# Antibody design against a PilZ domain-containing protein

The binder covered a surface of a PilZ domain-containing protein from Oxalobacteraceae, where a glutamate-rich helix with an exposed phenylalanine lay beside arginine-bearing loops. The binder was an antibody Fv. All structures and outcomes here are computer predictions, not measurements.

Target: MTDPRREHVRRLLQVDAYITDSHGQHPLTVQIIDIARMGVAFVSDRPMPTGAQFVLHFSFPGSAIRNEITLTVVHSAPIGTHGRYRNGARFLTISEDCAERIFEYVTTAPA

Starting design: VH: QITLKESGPTLVKPTQTLTLTCTVSGFSVSSYSTHWIRQPPGKALEWLGVILIRDRKFYNAAFMSRLTITKDNSKNQVVLTMNNMDPVDTATYYCARMSMIMGALDYWGQGTLVTVSS VL: DIQMTQSPSSLSASVGDRVTITCKASQDIDDYLAWYQQKPGKAPKLLIYDADNRFTGVPDRFSGSGYGTDFTFTISSLQPEDIATYFCQQQDPKSKTFGQGTKLEIK

Computed backbone of the complex, before any changes:
């Protein structure tokens, strides 16, 4: 279990995104909720198995740049009564350029 | 092989402007941020500033009024300009690469000693 | 500005000894703390990042720990080639600050 004192700042990010397998196939639409230096939370229409790996595809609001991040699911729990799930995931593979974009998003106050 | 090398004058007179060039190899300045750090003889390391992958710049507040960092992606170079040099600015100057994923300065140049004296 | 204070300023130890150096941050920096080794006349080398992660190629005898404001760097069994000055550094990409250094000598 990760030391609770090692949590990083999260910023709200409400965008539509999709996840695929490692081969870019079987897309599933998800909604991102928030993002941090090393992880993301998103809502899906089905449970995501803990330890499962996916490629997350998204763009920040107002940007045409597509970000691709390999993630692993660390937690999946139902929310509400209609088959939605809140999923926590951490990053496994991320480019330096994408890491800088996330850094800037997380550390910059909304305009 | 990842390398950084600082080049420029080793002797500067008080009030003059120092210009140092960091030339890198084995990676691109368009893919990693570059920092400048100095070390006065026998003293601690002192961070001067950074130019990020997307050209945003941050400077140590103590030097902000006299520092400029620029880069040229096609030459794979980062340039430090420091105005109004004083004998207290005598130091070894380093450029170093930072990984945003690690958040640390993983590769450093060998450094260049700049002496400021009449 | 986040100030980093190292202890001790200098240290003498014998080959094979366990060496411990501490670093205190003036405010909470989570685990964003790096350790560097600098040999005389040479540039610093990264040893530890994010408080406890060894950089590639760094021997297992070097380790780090801590979170928040109090951090520790340890050499489990001192070797002759470990004579150097050691620096901590808070890792904020926008405003890095170094500790004043700890000079390590062999008895």
């Amino acid at each position: 279990m990760t030391d609770p004192r090692r949590e990083h700042v999260r910023r709200l990010l409400q965008v539509d995104a999709y996840i695929t397998d490692s081969h870019g196939q079987h897309p599933l639409t998800v909604q991102i909720i928030d993002i941090a230096r090393m992880g993301v939370a998103f809502v899906s229409d089905r449970p995501m198995p803990t330890g499962a790996q996916f490629v997350l595809h998204f763009s920040f609001p107002g940007s045409a740049i597509r970000n691709e991040i390999t993630l692993t699911v660390v937690h999946s729990a139902p929310i509400g009564t209609h088959g939605r799930y809140r999923n926590g995931a951490r990053f496994l593979t991320i480019s330096e350029d994408c890491a800088e974009r996330i850094f800037e998003y997380v550390t910059t106050a909304p305009a | 092989q990842i390398t950084l090398k600082e080049s420029g004058p080793t002797l500067v007179k008080p009030t003059q402007t120092l210009t140092l060039t960091c030339t890198v190899s084995g990676f691109s300045v368009s893919s990693y941020s570059t920092h400048w750090i100095r070390q006065p003889p026998g003293k601690a390391l002192e961070w001067l500033g950074v130019i990020l992958i997307r050209d945003r710049k941050f400077y140590n507040a103590a030097f902000m009024s006299r520092l400029t960092i620029t880069k040229d992606n096609s030459k794979n170079q980062v340039v430090l300009t420091m105005n109004n040099m004083d004998p207290v600015d005598t130091a070894t100057y380093y450029c170093a690469r930072m990984s945003m994923i690690m958040g640390a300065l993983d590769y450093w140049g060998q450094g260049t000693l700049v002496t400021v004296s009449s | 500005d986040i100030q980093m204070t190292q202890s001790p300023s200098s240290l003498s130890a014998s080959v094979g000894d366990r060496v411990t150096i501490t670093c205190k941050a003036s405010q909470d920096i989570d685990d964003y703390l790096a350790w560097y080794q600098q040999k005389p006349g040479k540039a610093p080398k990264l040893l530890i990042y994010d408080a406890d992660n060894r950089f590639t190629g760094v021997p297992d005898r070097f380790s780090g720990s801590g979170y928040g404001t109090d951090f520790t760097f340890t050499i489990s069994s001192l070797q002759p080639e470990d004579i150097a000055t050691y620096f901590c550094q808070q890792q904020d990409p926008k405003s890095k600050t170094f500790g004043q250094g700890t000079k390590l000598e062999i008895k």

Binder residues are labelled heavy or light and numbered sequentially along each chain; unlabelled residues belong to the target. Each trial was compared with the parent sequence, the best design up to that point, and its changes were carried forward only where stated.

## Trial 1

Predicted binding with heavy Leu52Tyr and heavy Ile101Phe was far weaker than for the parent sequence. The tyrosine still rested on Glu100. The phenylalanine kept Ile94 and reached Met38, but lost isoleucine's contact with Glu96 and its backbone hydrogen bond to Arg37. The ring may have been too bulky, though neither change was tested alone.

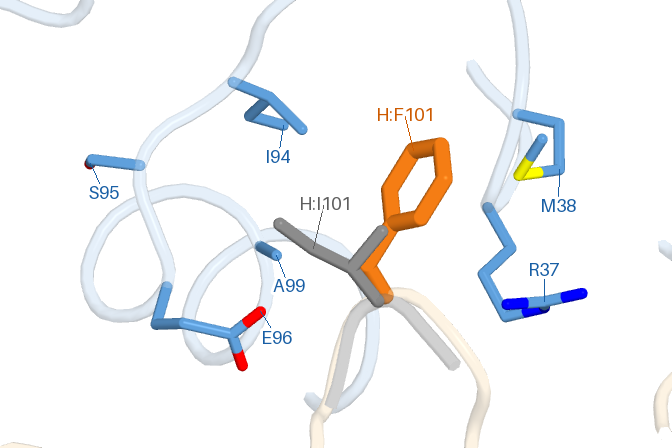
Heavy Ile101Phe, with the old side chain gray, the new one orange, and target residues including Arg37, Met38, Ile94 and Glu96 blue. Here and below, any dashes link polar atoms that lie close in one sampled model; the discussion ignores those that don't recur across predictions.

## Trial 2

The heavy Ile53Leu variant, set against the parent sequence, was a weaker predicted binder. Leucine kept the backbone hydrogen bond to Glu100 but leaned on Asp97 instead of Glu96, and heavy Arg54 lost touch with Arg101. The different branching perhaps suited these surroundings less well.

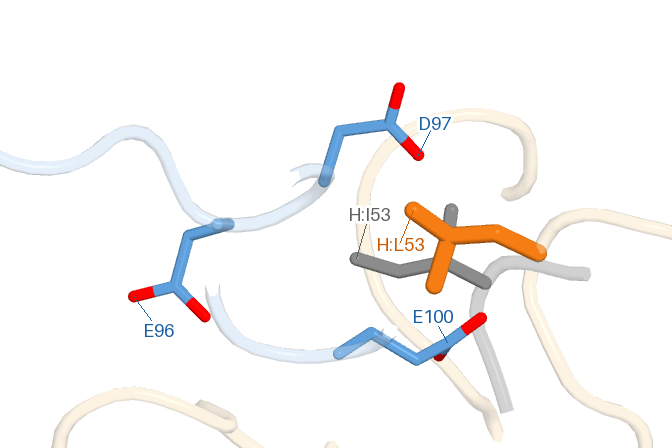
Heavy Ile53Leu beside target Glu96, Asp97 and Glu100.

## Trial 3

As a variant of the parent sequence, heavy Ile53Thr was predicted to bind more weakly. Threonine added a hydrogen bond to Glu100 but no longer reached Glu96, and heavy Arg54 lost its backbone bond to Glu100. The new polar contact apparently did not repay those losses.

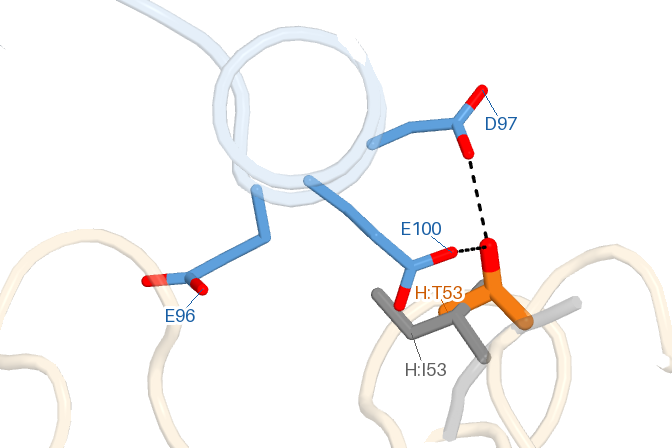
Heavy Ile53Thr near target Glu96, Asp97 and Glu100.

## Trial 4

With heavy Arg54Lys, heavy Ser99Gly and light Asp31Tyr present, the binder's hold was expected to loosen greatly. The original residues had supplied, respectively, a salt bridge to Glu104, a hydrogen bond to Glu96 and a salt bridge to Arg6. The variant could not be placed reliably, so its contacts were unknown.

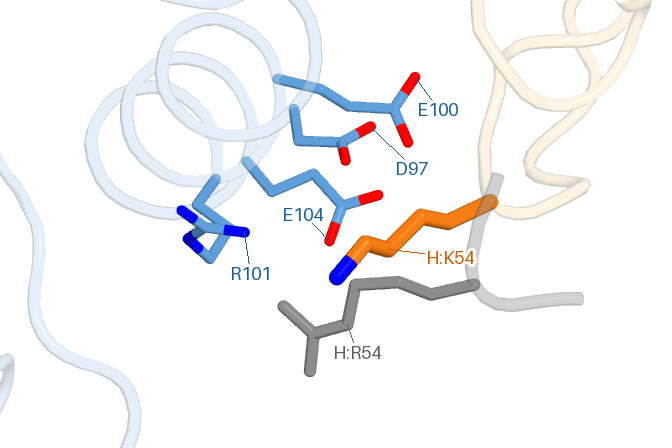
Heavy Arg54Lys with target Glu100, Arg101 and Glu104.

## Trial 5

Following heavy Ile53Leu, heavy Phe58Tyr and heavy Gly103Leu, the modelled complex was more stable, and this became the parent sequence. Two positions joined the interface: heavy Tyr58, with its added hydroxyl, hydrogen-bonded to Glu104, and heavy Leu103 lay against target Arg37 and Phe103. Since heavy Ile53Leu alone had hurt, the gain probably depended on one or both of its companions.

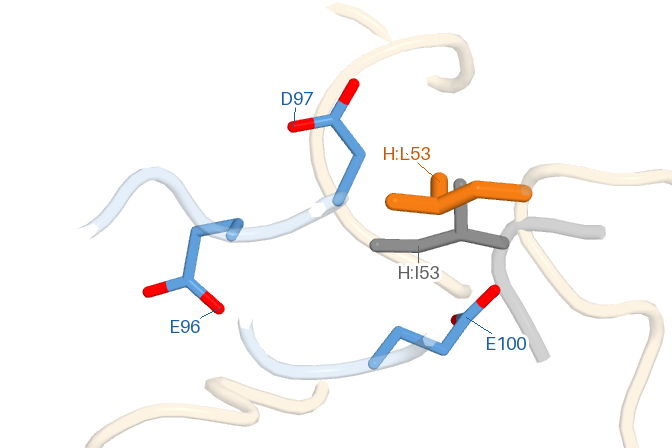
Heavy Ile53Leu facing target Glu96, Asp97 and Glu100.

## Trial 6

As a result of light Tyr32Glu, predicted affinity rose, and the change was kept. Tyrosine had touched His8, Arg37 and Phe103. Glutamate retained His8 and formed a salt bridge with Arg37, suggesting that a complementary charge served better here than a ring. Elsewhere, heavy Arg54 regained its backbone bond to Glu100, while heavy Tyr58 lost its bond to Glu104.

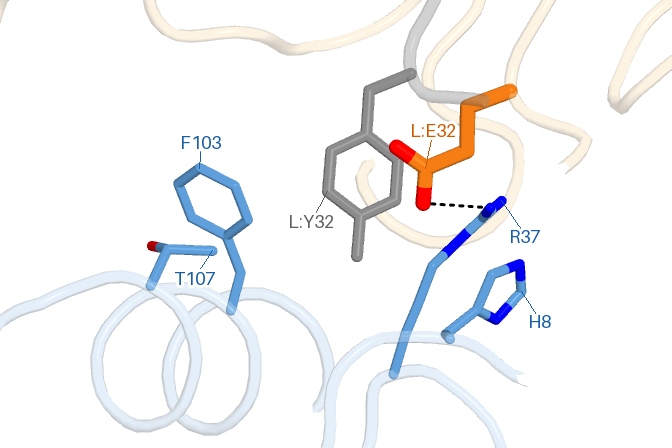
Light Tyr32Glu among target His8, Arg37 and Phe103.

## Trial 7

Computed binding with heavy Leu52Tyr, light Asp50Thr and light Asp92Lys was much weaker than for the parent sequence. Threonine gave up aspartate's salt bridge to Arg37, a plausible cost even though light Asp31 gained one. The tyrosine lost leucine's contact with Phe103, which light position 92 only grazed before and after.

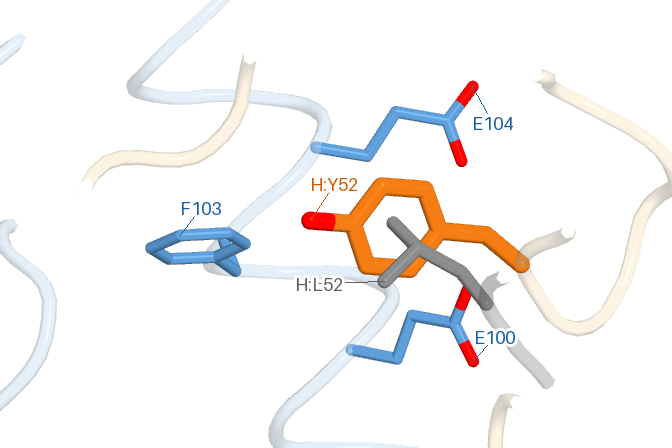
Heavy Leu52Tyr beside target Glu100, Phe103 and Glu104.

## Trial 8

The variant with heavy Arg54Ser and heavy Asp55Gly was a stronger predicted binder than the parent sequence, and replaced it. Arginine had paired with Glu100 but sat near the similarly charged Arg101. Serine hydrogen-bonded to Glu100, presumably without that repulsion, and heavy Tyr58 recovered its bond to Glu104. Heavy position 55 made no lasting contact, though glycine may have helped the loop settle.

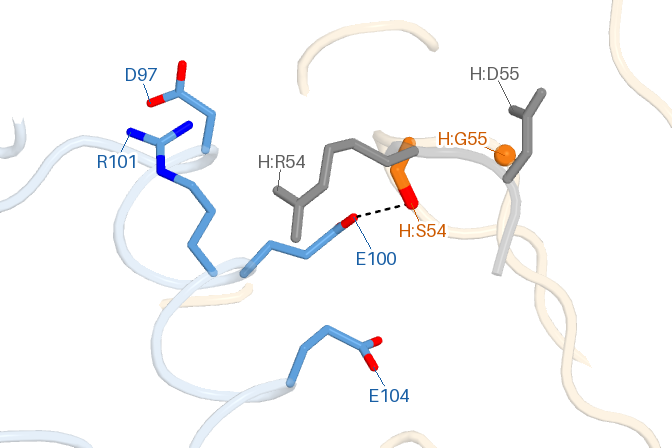
Heavy Arg54Ser and heavy Asp55Gly near target Glu100, Arg101 and Glu104.

## Trial 9

Adding heavy Leu52Arg, light Asp50Trp and light Lys94Asn to the parent sequence gave a weaker predicted binder. The arginine gained salt bridges to Glu100 and Glu104, but its neighbours lost their backbone bonds to Glu100. Tryptophan merely lay against Arg37 where aspartate had paired with it, and asparagine scarcely reached Phe103. Together these losses seemingly outweighed the new bridges.

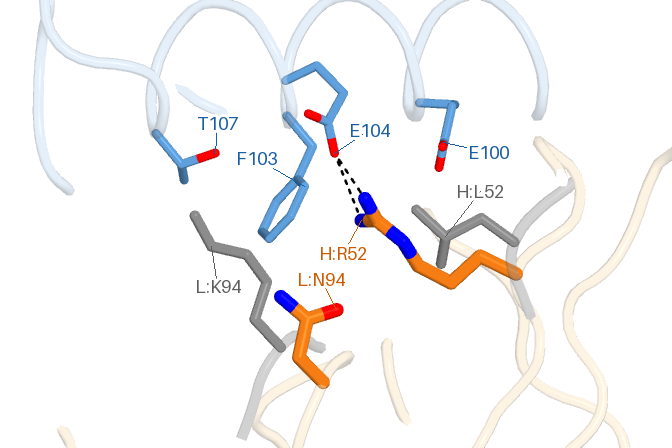
Heavy Leu52Arg and light Lys94Asn with target Glu100, Phe103 and Glu104.

## Trial 10

With heavy Met100Lys and light Asp30Ser in place, the predicted hold loosened sharply. Methionine had nestled against Ala99, Glu100 and Phe103, and aspartate against His8. Putting a charge in methionine's largely nonpolar seat may have been costly, but no trustworthy arrangement of the complex emerged to support this.

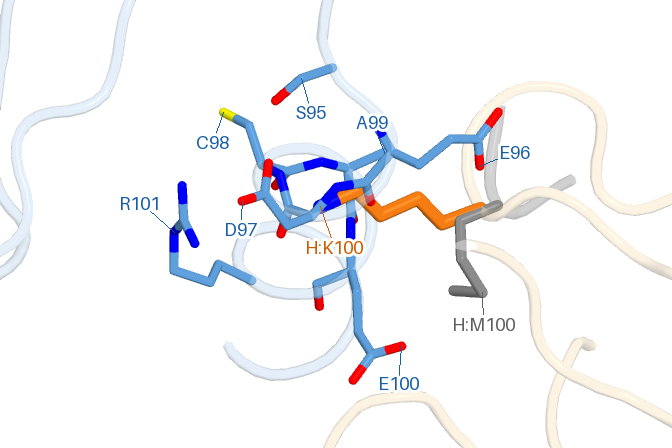
Heavy Met100Lys, overlaid on the parent sequence's pose, near target Glu96, Ala99 and Glu100.

## Trial 11

Following heavy Leu105Ile and light Asp52Thr, the modelled complex was about equally stable. Heavy position 105 stayed out of contact. The threonine newly touched Arg6, without evident benefit.

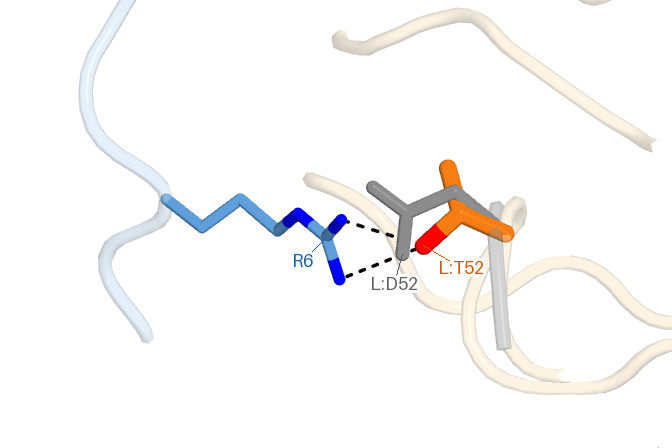
Light Asp52Thr beside target Arg6.

## Trial 12

As a result of light Asp52Ser, light Asn53Lys and light Lys94Ala, predicted affinity was essentially unchanged. The first two positions had no persistent contact before or after. Alanine gave up most of lysine's contact with Phe103, which therefore seemed dispensable.

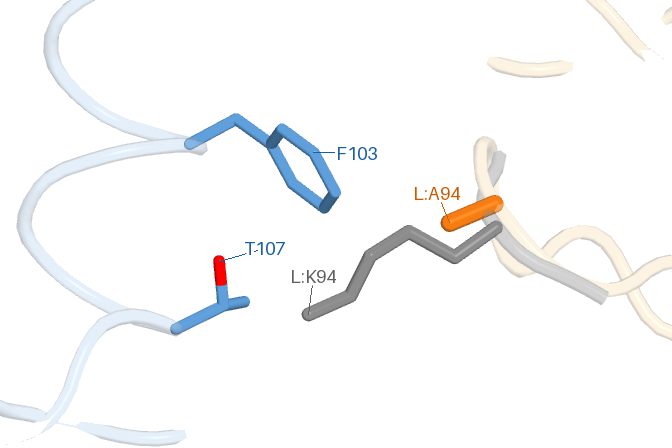
Light Lys94Ala near target Phe103 and Thr107.

## Trial 13

Predicted binding with heavy Ser33Ala, heavy Leu105Ile and light Lys96Thr was stronger than for the parent sequence, and all three were kept. None steadily touched the target, so the effect was probably indirect. Heavy Ile101 gained contact with Ser95 and a backbone bond to Glu96, and heavy Leu103 again met target Phe103.

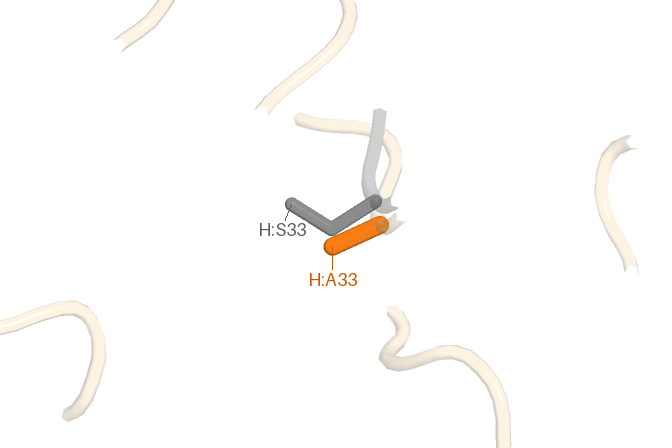
Heavy Ser33Ala, with no target residue close enough to draw.

## Trial 14

The variant with heavy Leu52Asn, heavy Leu53Arg and light Glu32Gln, set against the parent sequence, was predicted to bind less well. Asparagine hardly reached Glu100. Arginine paired with Glu100 but approached the positive Arg101, and the loop's hydrogen bonds to Glu100 and Glu104 disappeared. Neutral glutamine also lost the salt bridge to Arg37. Any of these could have contributed.

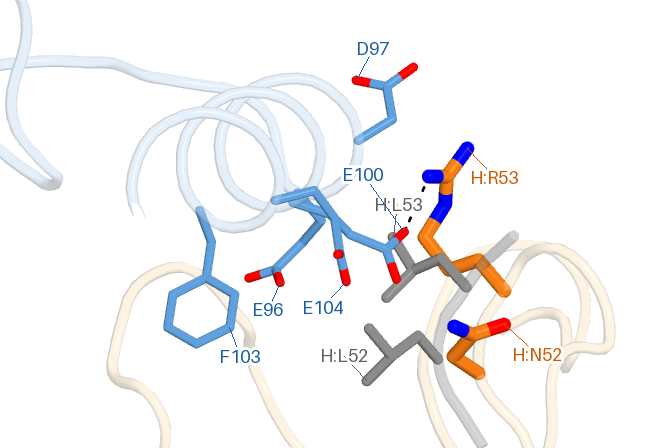
Heavy Leu53Arg and heavy Leu52Asn with target Asp97, Glu100 and Glu104.

## Trial 15

As a variant of the parent sequence, heavy Leu52Arg with heavy Arg56His was a weaker computed binder. The new arginine touched Glu100 and Phe103 without forming a salt bridge. Histidine reduced the bridge with Glu104 to a hydrogen bond, and heavy Tyr58 lost its own bond there, suggesting poorer engagement of that glutamate.

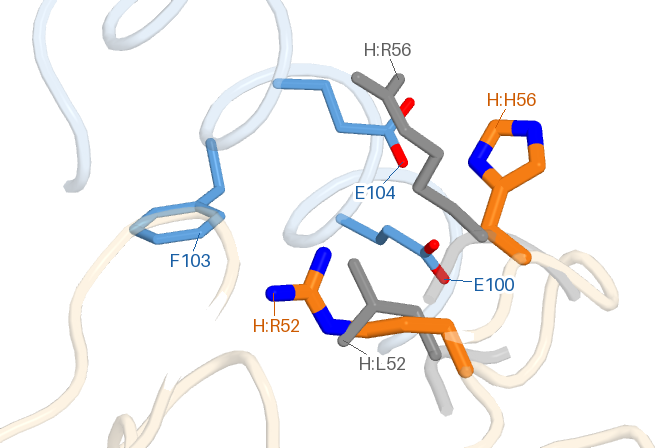
Heavy Leu52Arg and heavy Arg56His near target Glu100, Phe103 and Glu104.

## Trial 16

With heavy Ile101Gln present, the binder's hold was expected to loosen. Glutamine kept the backbone bond to Arg37 and added a hydrogen bond to the backbone of Ile94, but lost isoleucine's contacts with Ser95 and Glu96. A branched, nonpolar side chain apparently fitted better.

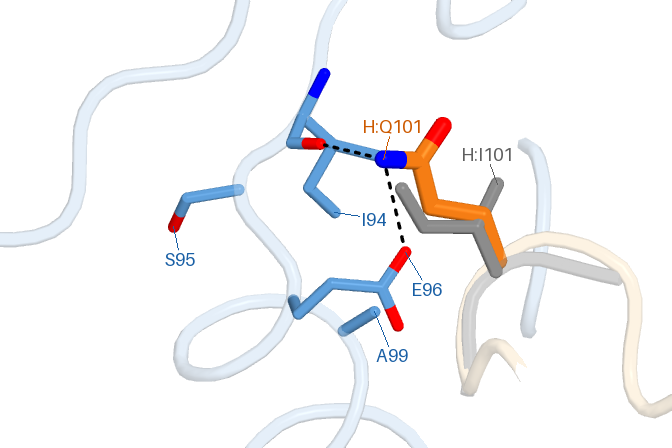
Heavy Ile101Gln against target Ile94, Ser95 and Glu96.

## Trial 17

Following heavy Tyr32Asp and heavy Met100Leu, the modelled complex was far less stable. Leucine reproduced methionine's contacts, whereas aspartate put a negative charge beside Glu96, where tyrosine had rested. Heavy Ile101 also lost its backbone bond to Glu96. Repulsion was the likelier cause, although it was not isolated.

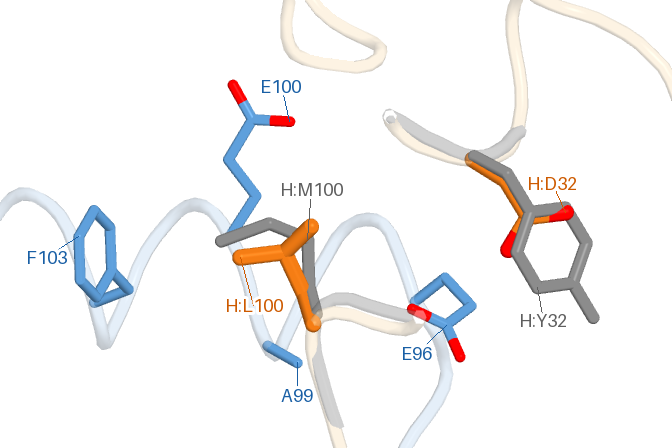
Heavy Met100Leu and heavy Tyr32Asp with target Glu96, Ala99, Glu100 and Phe103.

## Trial 18

After heavy Leu53Lys, heavy Met100Tyr and light Asp30Tyr, predicted affinity stayed about level. Heavy Tyr100 preserved methionine's contacts, and light Tyr30 settled on Val9. Lysine formed salt bridges with Asp97 and Glu100, but heavy Leu52 and heavy Ser54 lost contacts with Glu100, so gains and losses may have cancelled.

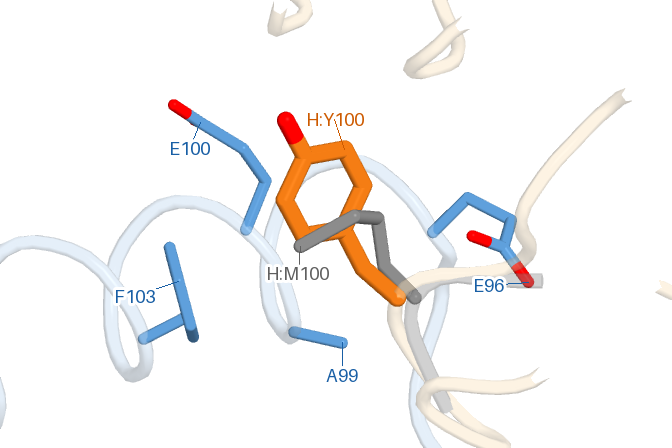
Heavy Met100Tyr beside target Glu96, Ala99, Glu100 and Phe103.

## The final design

The best design came from trial 13 and was predicted to bind far better than the start. Its heavy chain carried Ser33Ala, Ile53Leu, Arg54Ser, Asp55Gly, Phe58Tyr, Gly103Leu and Leu105Ile, and its light chain Tyr32Glu and Lys96Thr.

Final design: VH: QITLKESGPTLVKPTQTLTLTCTVSGFSVSSYATHWIRQPPGKALEWLGVILLSGRKYYNAAFMSRLTITKDNSKNQVVLTMNNMDPVDTATYYCARMSMIMLAIDYWGQGTLVTVSS VL: DIQMTQSPSSLSASVGDRVTITCKASQDIDDELAWYQQKPGKAPKLLIYDADNRFTGVPDRFSGSGYGTDFTFTISSLQPEDIATYFCQQQDPKSTTFGQGTKLEIK

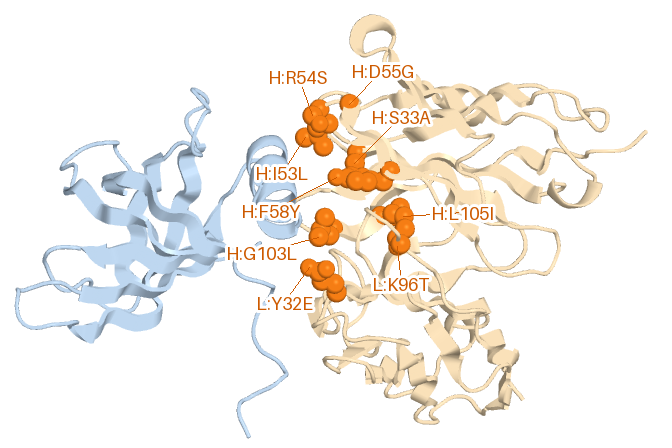
The final complex, with the target pale blue, the binder pale orange and side chains that differ from the start as orange spheres.

## What this target wants

The predictions favored a nonpolar centre, with heavy Met100, heavy Ile101 and heavy Leu103 covering target Ile94, Ala99 and Phe103. Heavy position 101 did best with isoleucine, while heavy position 100 accepted tyrosine in one combination.

Along the acidic helix, they favored heavy Tyr32 and heavy Ser99 at Glu96, heavy Leu52, heavy Leu53 and a small, polar heavy Ser54 at Glu100, and heavy Arg56 and heavy Tyr58 at Glu104. Target Arg37 was best met by acids, light Glu32 and light Asp50.

The things to avoid, mostly inferred from combined changes, were removing those acids, placing a negative charge beside Glu96 or a positive one beside Arg101, putting lysine at heavy position 100, and replacing heavy Leu52 or heavy Ile101 with bulky or polar residues. Extra salt bridges to the helix brought no predicted gain when hydrogen bonds to Glu100 were lost in exchange.